# Shaping an antibody interface against UPF0102 protein CW354_07245

The target, CW354_07245 from Parvularculaceae: MTPGAETDRRRRAERGGRRAEFLASLTLMLKGFAILERRFKTPAGEIDLIAKRGPLLVFAKVKARGTADQAVEAVTASARRRIERAAGLFLARRAHLAECVMRYDILAVSGLRVRHKPDAWREGE

The starting antibody Fv: VH: QVQLVQSGAEVRKPGASVKVSCKASGDINSKDGTSWVRQAPGQGLEWMGGIYADRDTINYAQAFQGRVTITANESTSTAYMELSSLRSEDTAIYYCARYDPRRLALAYWGAGTLVTVSS VL: DIQMTQSPSTLSASIGDRVTITCRASEGSILSFAWYQQKPGKAPKLLIYKAFALESGAPSRFSGSGSGTDFTLTISSLQPDDFATYYCQQHLFGSITFGGGTKLEIK

Backbone model:
């Protein structure tokens, strides 16, 4: 594989990831969520989207997969633990959100279609 | 408010099994989990495991893996804990507690069930 | 499994004192850290959740704090009703671990 071909493949993947995250965030906004953070990074992990609707606080993973089931299977136990750690760090500096109801969601994006899996996992799943 | 009613005290011989029930009533949230926590006389709290009845998700503490079985009947809002191969060290009060996924804590507790294991 | 070290194991204090109880976890998250109060012959009672959020009905003299793996329960001015045993708790990855407890006694 030539260096130019490798760079082009990375750029297409990056554009696909950003497009998927944009469509996922739009889907959440249409459902009444306010987007609090995008690509929230910590030393312990990263969360693609953090969104809030009233007392509900959602930590969302966005996957470019054809179905919600495929997206759920693609989120490994290790990835879930990293997201859970990052959620803890997010709240460590945001005491006013501590009483929110928390939920981990997956949004599967294929083309322009977004499939939202609410309550996709709980700790220990 | 949520009330947790546990089955009555039990006496067992070593090697037997015991099954304790925990019925939830009141303002129940179906997404709450149920945990089992024991406390031997004069000792601290020891988590045994828990279940999300709406998802059939069960987690066991490593120390109890293979001896404890936790089940739930969602239609009766009742959880069960069965501990097998009982030893005298299993003499304790066994609590059920409702795990609230909003608080990420054990928000409601039963009064406890005394299990005595003696020859 | 997470290791929890709660200290002190026993604490003698007088009414009106400021009291501090600490827990150190081998891995911790403010998100899933809680404190419980237990009086003799009673079930534990949730006191603080998410490290600092006071449970409804708990007295305002109780406060929690923590960062990383170190967590603290503070009682600003002890009252007679506060003499009890206190437990910290961490819930991570589907597993719950309690600290060893702190028995708070009248001096």
């Amino acid at each position: 594989m030539t260096p130019g071909a490798e760079t082009d493949r990375r750029r297409r993947a990056e554009r696909g990831g950003r497009r998927a995250e944009f469509l996922a965030s739009l889907t959440l906004m249409l459902k009444g969520f306010a987007i609090l953070e995008r690509r929230f990074k910590t030393p312990a992990g990263e969360i693609d989207l953090i969104a809030k609707r009233g007392p509900l606080l959602v930590f969302a993973k966005v996957k470019a997969r054809g179905t919600a089931d495929q997206a759920v299977e693609a989120v490994t136990a290790s990835a879930r633990r990293r997201i859970e750690r990052a959620a803890g760090l997010f709240l460590a500096r945001r005491a006013h959100l501590a009483e929110c109801v928390m939920r981990y969601d997956i949004l599967a994006v294929s083309g322009l279609r977004v499939r939202h899996k609410p309550d996709a996992w709980r700790e220990g799943e | 408010q949520v009330q947790l009613v546990q089955s009555g005290a039990e006496v067992r011989k070593p090697g037997a099994s015991v099954k304790v029930s925990c019925k939830a009533s009141g303002d129940i949230n179906s997404k709450d989990g149920t945990s089992w926590v024991r406390q031997a006389p004069g000792q601290g709290l020891e988590w045994m495991g828990g279940i999300y009845a709406d998802r059939d998700t069960i987690n066991y503490a490593q120390a109890f893996q293979g001896r404890v079985t936790i089940t739930a009947n969602e239609s009766t809002s009742t959880a069960y804990m069965e501990l097998s191969s009982l030893r005298s060290e299993d003499t304790a009060i066994y609590y059920c507690a409702r795990y609230d996924p909003r608080r990420l804590a054990l928000a409601y507790w039963g009064a406890g069930t005394l299990v005595t294991v003696s020859s | 499994d997470i290791q929890m070290t709660q200290s002190p194991s026993t604490l003698s204090a007088s009414i009106g004192d400021r009291v501090t109880i600490t827990c150190r976890a081998s891995e911790g998250s403010i998100l899933s850290f809680a404190w419980y109060q237990q009086k003799p012959g009673k079930a534990p009672k949730l006191l603080i959740y998410k490290a600092f959020a006071l449970e409804s009905g708990a007295p305002s003299r109780f406060s929690g704090s923590g960062s990383g793996t170190d967590f603290t329960l503070t009682i600003s001015s002890l009252q007679p009703d506060d003499f009890a045993t206190y437990y910290c708790q961490q819930h991570l990855f589907g597993s719950i671990t309690f600290g060893g407890g702190t028995k708070l006694e009248i001096k």

The site comprises a helical face around Arg81 to Ala92, a stretch from Ala98 to Tyr104, and a charged tail from Asp119 to Glu125. Antibody residues are marked HC (heavy chain) or LC (light chain) and numbered sequentially along each chain; unmarked residues are the target's. All structures and outcomes are computed, with no experiment behind them.

## The helical face and its neighbouring strand

Against the target, HC R102Q with LC L31Y/F93W is predicted to perform far worse than the starting antibody, our initial working design. HC Gln102 still meets Val101. LC Tyr31 gains a hydrogen bond to Tyr104 but leaves Ala87, and LC Trp93 loses the backbone hydrogen bond to Glu123. The larger rings may fit poorly.

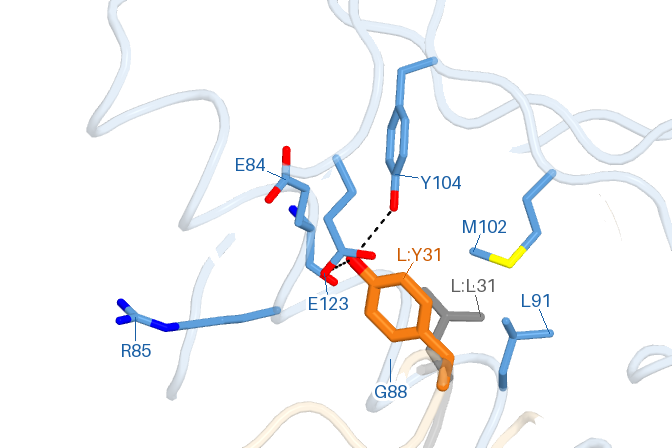
LC L31Y near Leu91 and Tyr104, with the old side chain gray, the new orange and the target blue. Each close-up shows one of several predicted models, with close polar atoms joined by dashes; the text counts only contacts that most of the models share.

With LC L31P/F93L, the modelled hold loosens. Where leucine covered Ala87, Gly88, Leu91 and Met102, LC Pro31 reaches only Leu91, probably burying less nonpolar surface. LC Leu93 stays against Arg81 and Arg85 but loses the bond to Glu123.

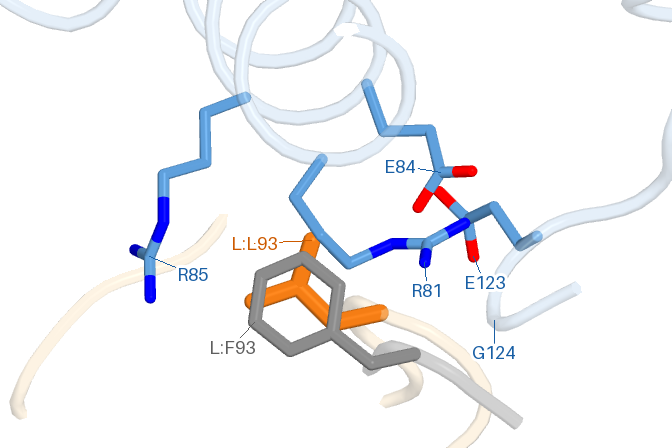
LC F93L beside Arg81 and Arg85.

Set against the working design, HC P101E with LC S29D shows superior predicted binding, and both substitutions are carried forward. Previously marginal positions now engage: HC Glu101 rests on Val101, and LC Asp29 on Arg85 and Leu89. Either could supply the gain.

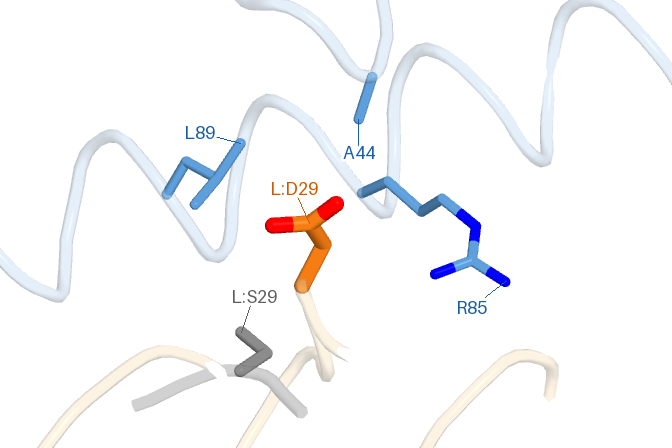
LC S29D near Arg85 and Leu89, with the old binder laid onto the new pose.

## Around the rim of the site

HC N59D with LC G94V performs far worse in prediction. No reliable complex emerges. Both original residues skim Glu123 and Gly124, where an added acid might be repelled and valine might lack room.

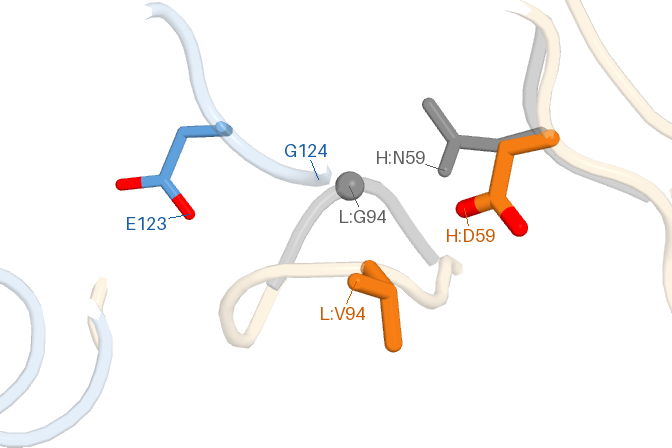
LC G94V and HC N59D on the earlier pose, near Glu123 and Gly124.

Given HC S30K/A53P and LC F93D, the expected grip weakens sharply. LC Phe93 had lain against Arg81, Glu84 and Arg85, while neither HC position made steady contact. Without a dependable pose, the cause stays open.

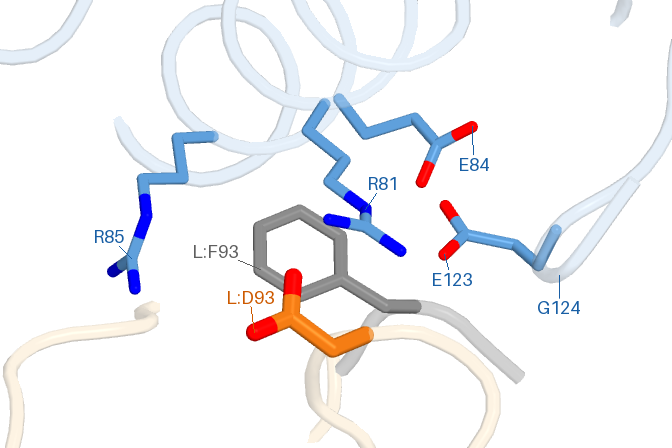
LC F93D on the earlier pose, beside Arg81 and Arg85.

For HC E101F/R102E with LC G28A, computed binding is far inferior. The antibody cannot be placed with confidence. HC Arg102 had touched Glu99 and Val101, so reversing its charge plausibly brings repulsion from Glu99.

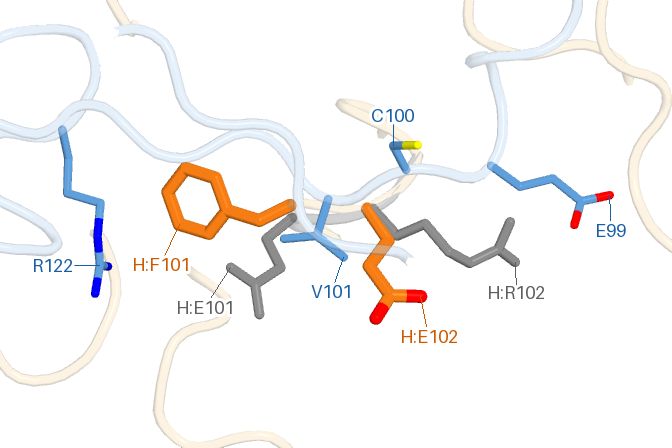
HC E101F/R102E on the earlier pose, near Glu99 and Val101.

The LC D29E/F52I mutant is predicted to do worse than the working design. LC Glu29 leaves Arg85 and Leu89 and sits near the like-charged Glu123, while LC Ile52 loses the ring's contacts with Ala95 and Ala98. Both changes may cost something.

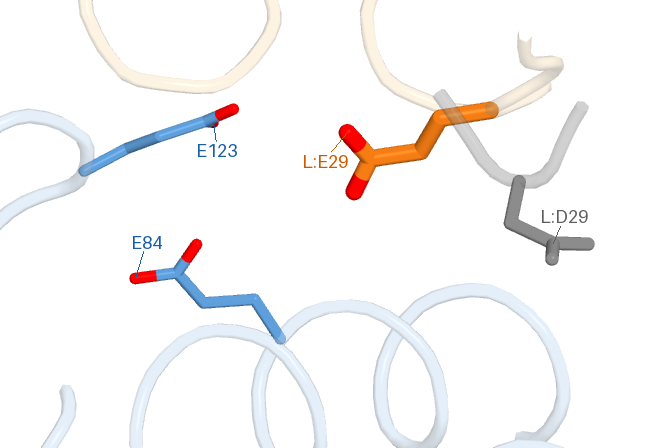
LC D29E near Glu84 and Glu123, with the old binder laid onto the new pose.

## The tail and the helix arginines

With HC R55N/E101Q and LC G28N, the modelled hold loosens greatly. HC Arg55 had formed salt bridges with Asp119 and Glu125 and bonded to the tail's backbone; the short, neutral asparagine only hydrogen-bonds to Glu125. LC Asn28 also loses glycine's backbone bond to Arg85.

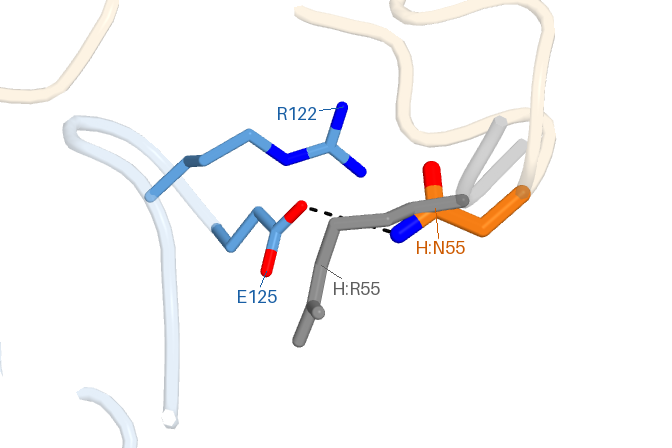
HC R55N near Arg122 and Glu125, with the old binder laid onto the new pose.

HC T57K with LC D29S/F93D proves superior in computed binding and becomes the working design. LC Asp93 trades aromatic packing for a salt bridge to Arg81 and a backbone bond with Gly124. The restored LC Ser29 hydrogen-bonds to Glu123, while HC Lys57 loses threonine's bond to Glu125. Charge pairing with Arg81 plausibly helps, yet LC F93D also appeared in a failed mutant, so its companions matter.

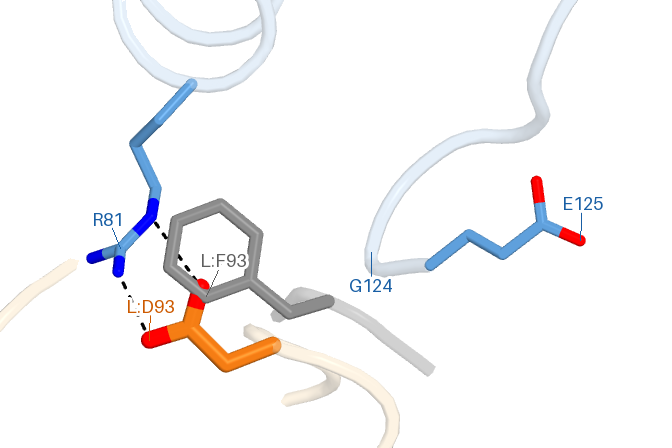
LC F93D near Arg81 and Gly124, with the old binder laid onto the new pose.

HC A105S with LC E27L/A53V is predicted to outperform that design and is kept. LC Leu27 gives up salt bridges to Arg81 and Arg85 and instead lies against Arg85, whose long side chain offers nonpolar surface. HC Ser105 and LC Val53 make little or no contact. Elsewhere HC Arg102 gains a salt bridge to Glu99, so the benefit may be indirect.

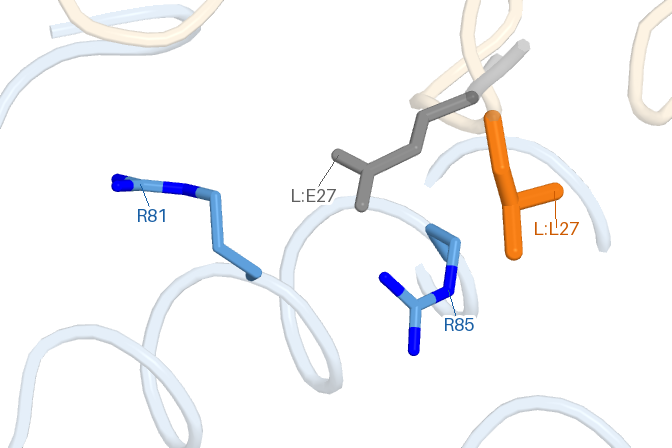
LC E27L beside Arg81 and Arg85.

Once HC K31S and LC L27E/D93S are present, the expected grip slackens greatly. HC Ser31 loses lysine's salt bridge to Asp119 and backbone bond to Arg122. LC Ser93 keeps the bond with Gly124 but loses the charge pairing with Arg81. New salt bridges, including LC Glu27 to Arg85, apparently do not compensate.

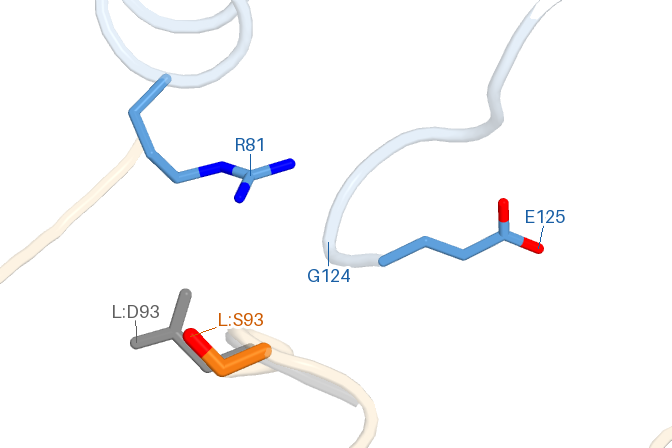
LC D93S near Arg81 and Gly124.

## Between helix and tail

Compared with the working design, HC K57H with LC L31R/D93L has far inferior predicted binding. No trustworthy pose results. Plausibly, LC Arg31 is too large and polar for leucine's place against Ala87, Gly88 and Leu91, and LC Leu93 cannot form the Arg81 salt bridge.

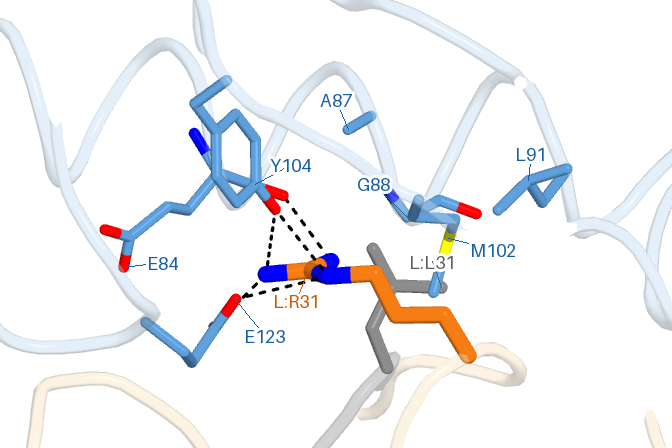
LC L31R near Ala87, Gly88 and Leu91.

HC R102K/L104W with LC L31R performs far worse in the model. Its placement is again uncertain. The shared LC L31R is a suspect, though never tested alone, and tryptophan may crowd Glu123 where HC Leu104 rested.

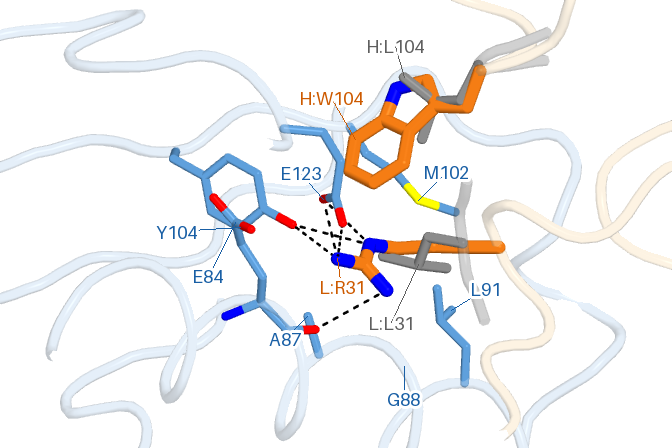
LC L31R and HC L104W near Leu91 and Glu123.

## The backbone at Gly124

With LC S32N/G94R, the predicted hold loosens. LC Asn32 still touches Glu123, and LC Arg94 keeps the backbone bond with Gly124 while reaching Glu125. The cost may lie farther off, where HC Lys31 loses its bond to Arg122 and HC Arg55 its salt bridge to Asp119.

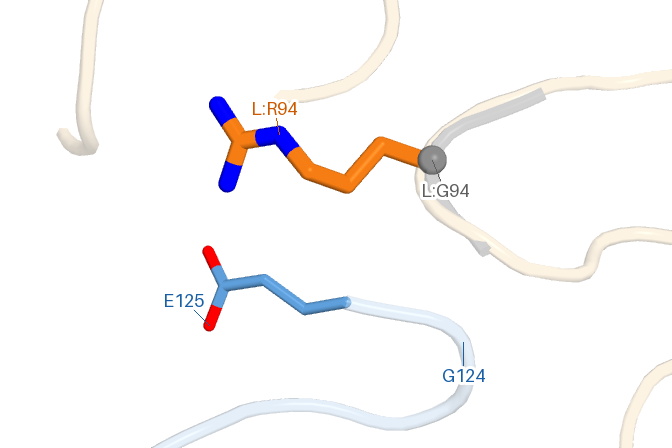
LC G94R beside Gly124 and Glu125.

For HC D54E with LC G94P, computed binding is far inferior to the working design's. Proline, which lacks a backbone NH, loses the bond with Gly124. HC Glu54 keeps its charge yet loses the Arg122 salt bridge, suggesting that geometry matters too.

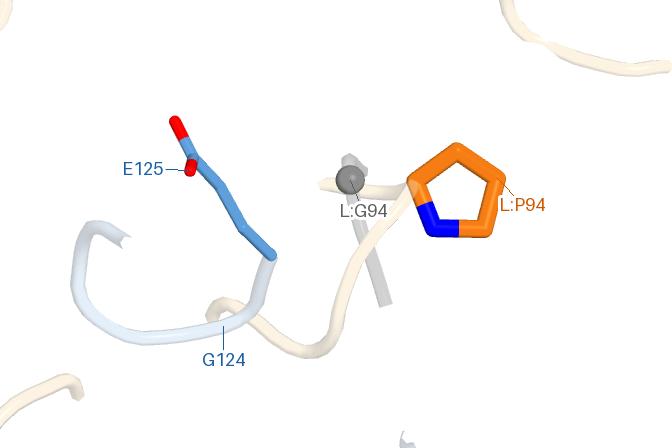
LC G94P beside Gly124 and Glu125.

## What this target wants

The best design carries HC T57K/P101E/A105S and LC E27L/A53V/F93D. Its interface is confidently modelled, and its predicted binding is far better than at the start.

Its sequence: VH: QVQLVQSGAEVRKPGASVKVSCKASGDINSKDGTSWVRQAPGQGLEWMGGIYADRDKINYAQAFQGRVTITANESTSTAYMELSSLRSEDTAIYYCARYDERRLSLAYWGAGTLVTVSS VL: DIQMTQSPSTLSASIGDRVTITCRASLGSILSFAWYQQKPGKAPKLLIYKAFVLESGAPSRFSGSGSGTDFTLTISSLQPDDFATYYCQQHLDGSITFGGGTKLEIK

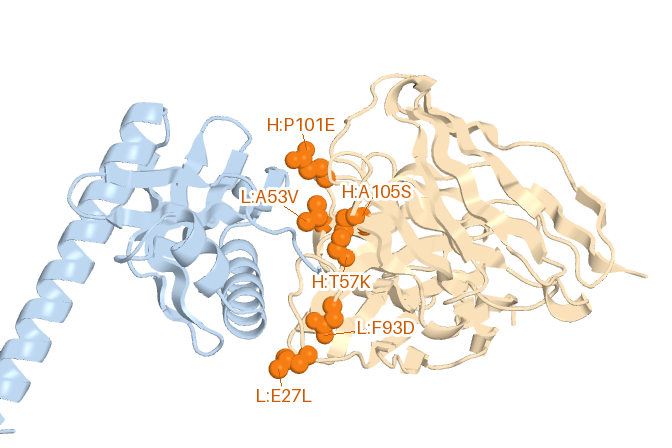
The final complex, with the target pale blue, the antibody pale orange and changed side chains as orange spheres.

The predictions favor complementary charges along the tail: HC Lys31 and HC Arg55 at Asp119, and HC Asp54 at Arg122, with the ring of HC Tyr52 alongside. Elsewhere they favor LC Asp93 facing Arg81 and HC Arg102 facing Glu99. The helix appears to suit moderately sized nonpolar side chains, LC Leu31 against Leu91 and LC Leu27 against Arg85, while the backbones of LC Asp93 and LC Gly94 hold Gly124.

Since substitutions always came in groups, these preferences are inferences. The predictions argue against tyrosine, proline or arginine at LC 31, replacing LC Gly94, and removing the positive charges that face Asp119.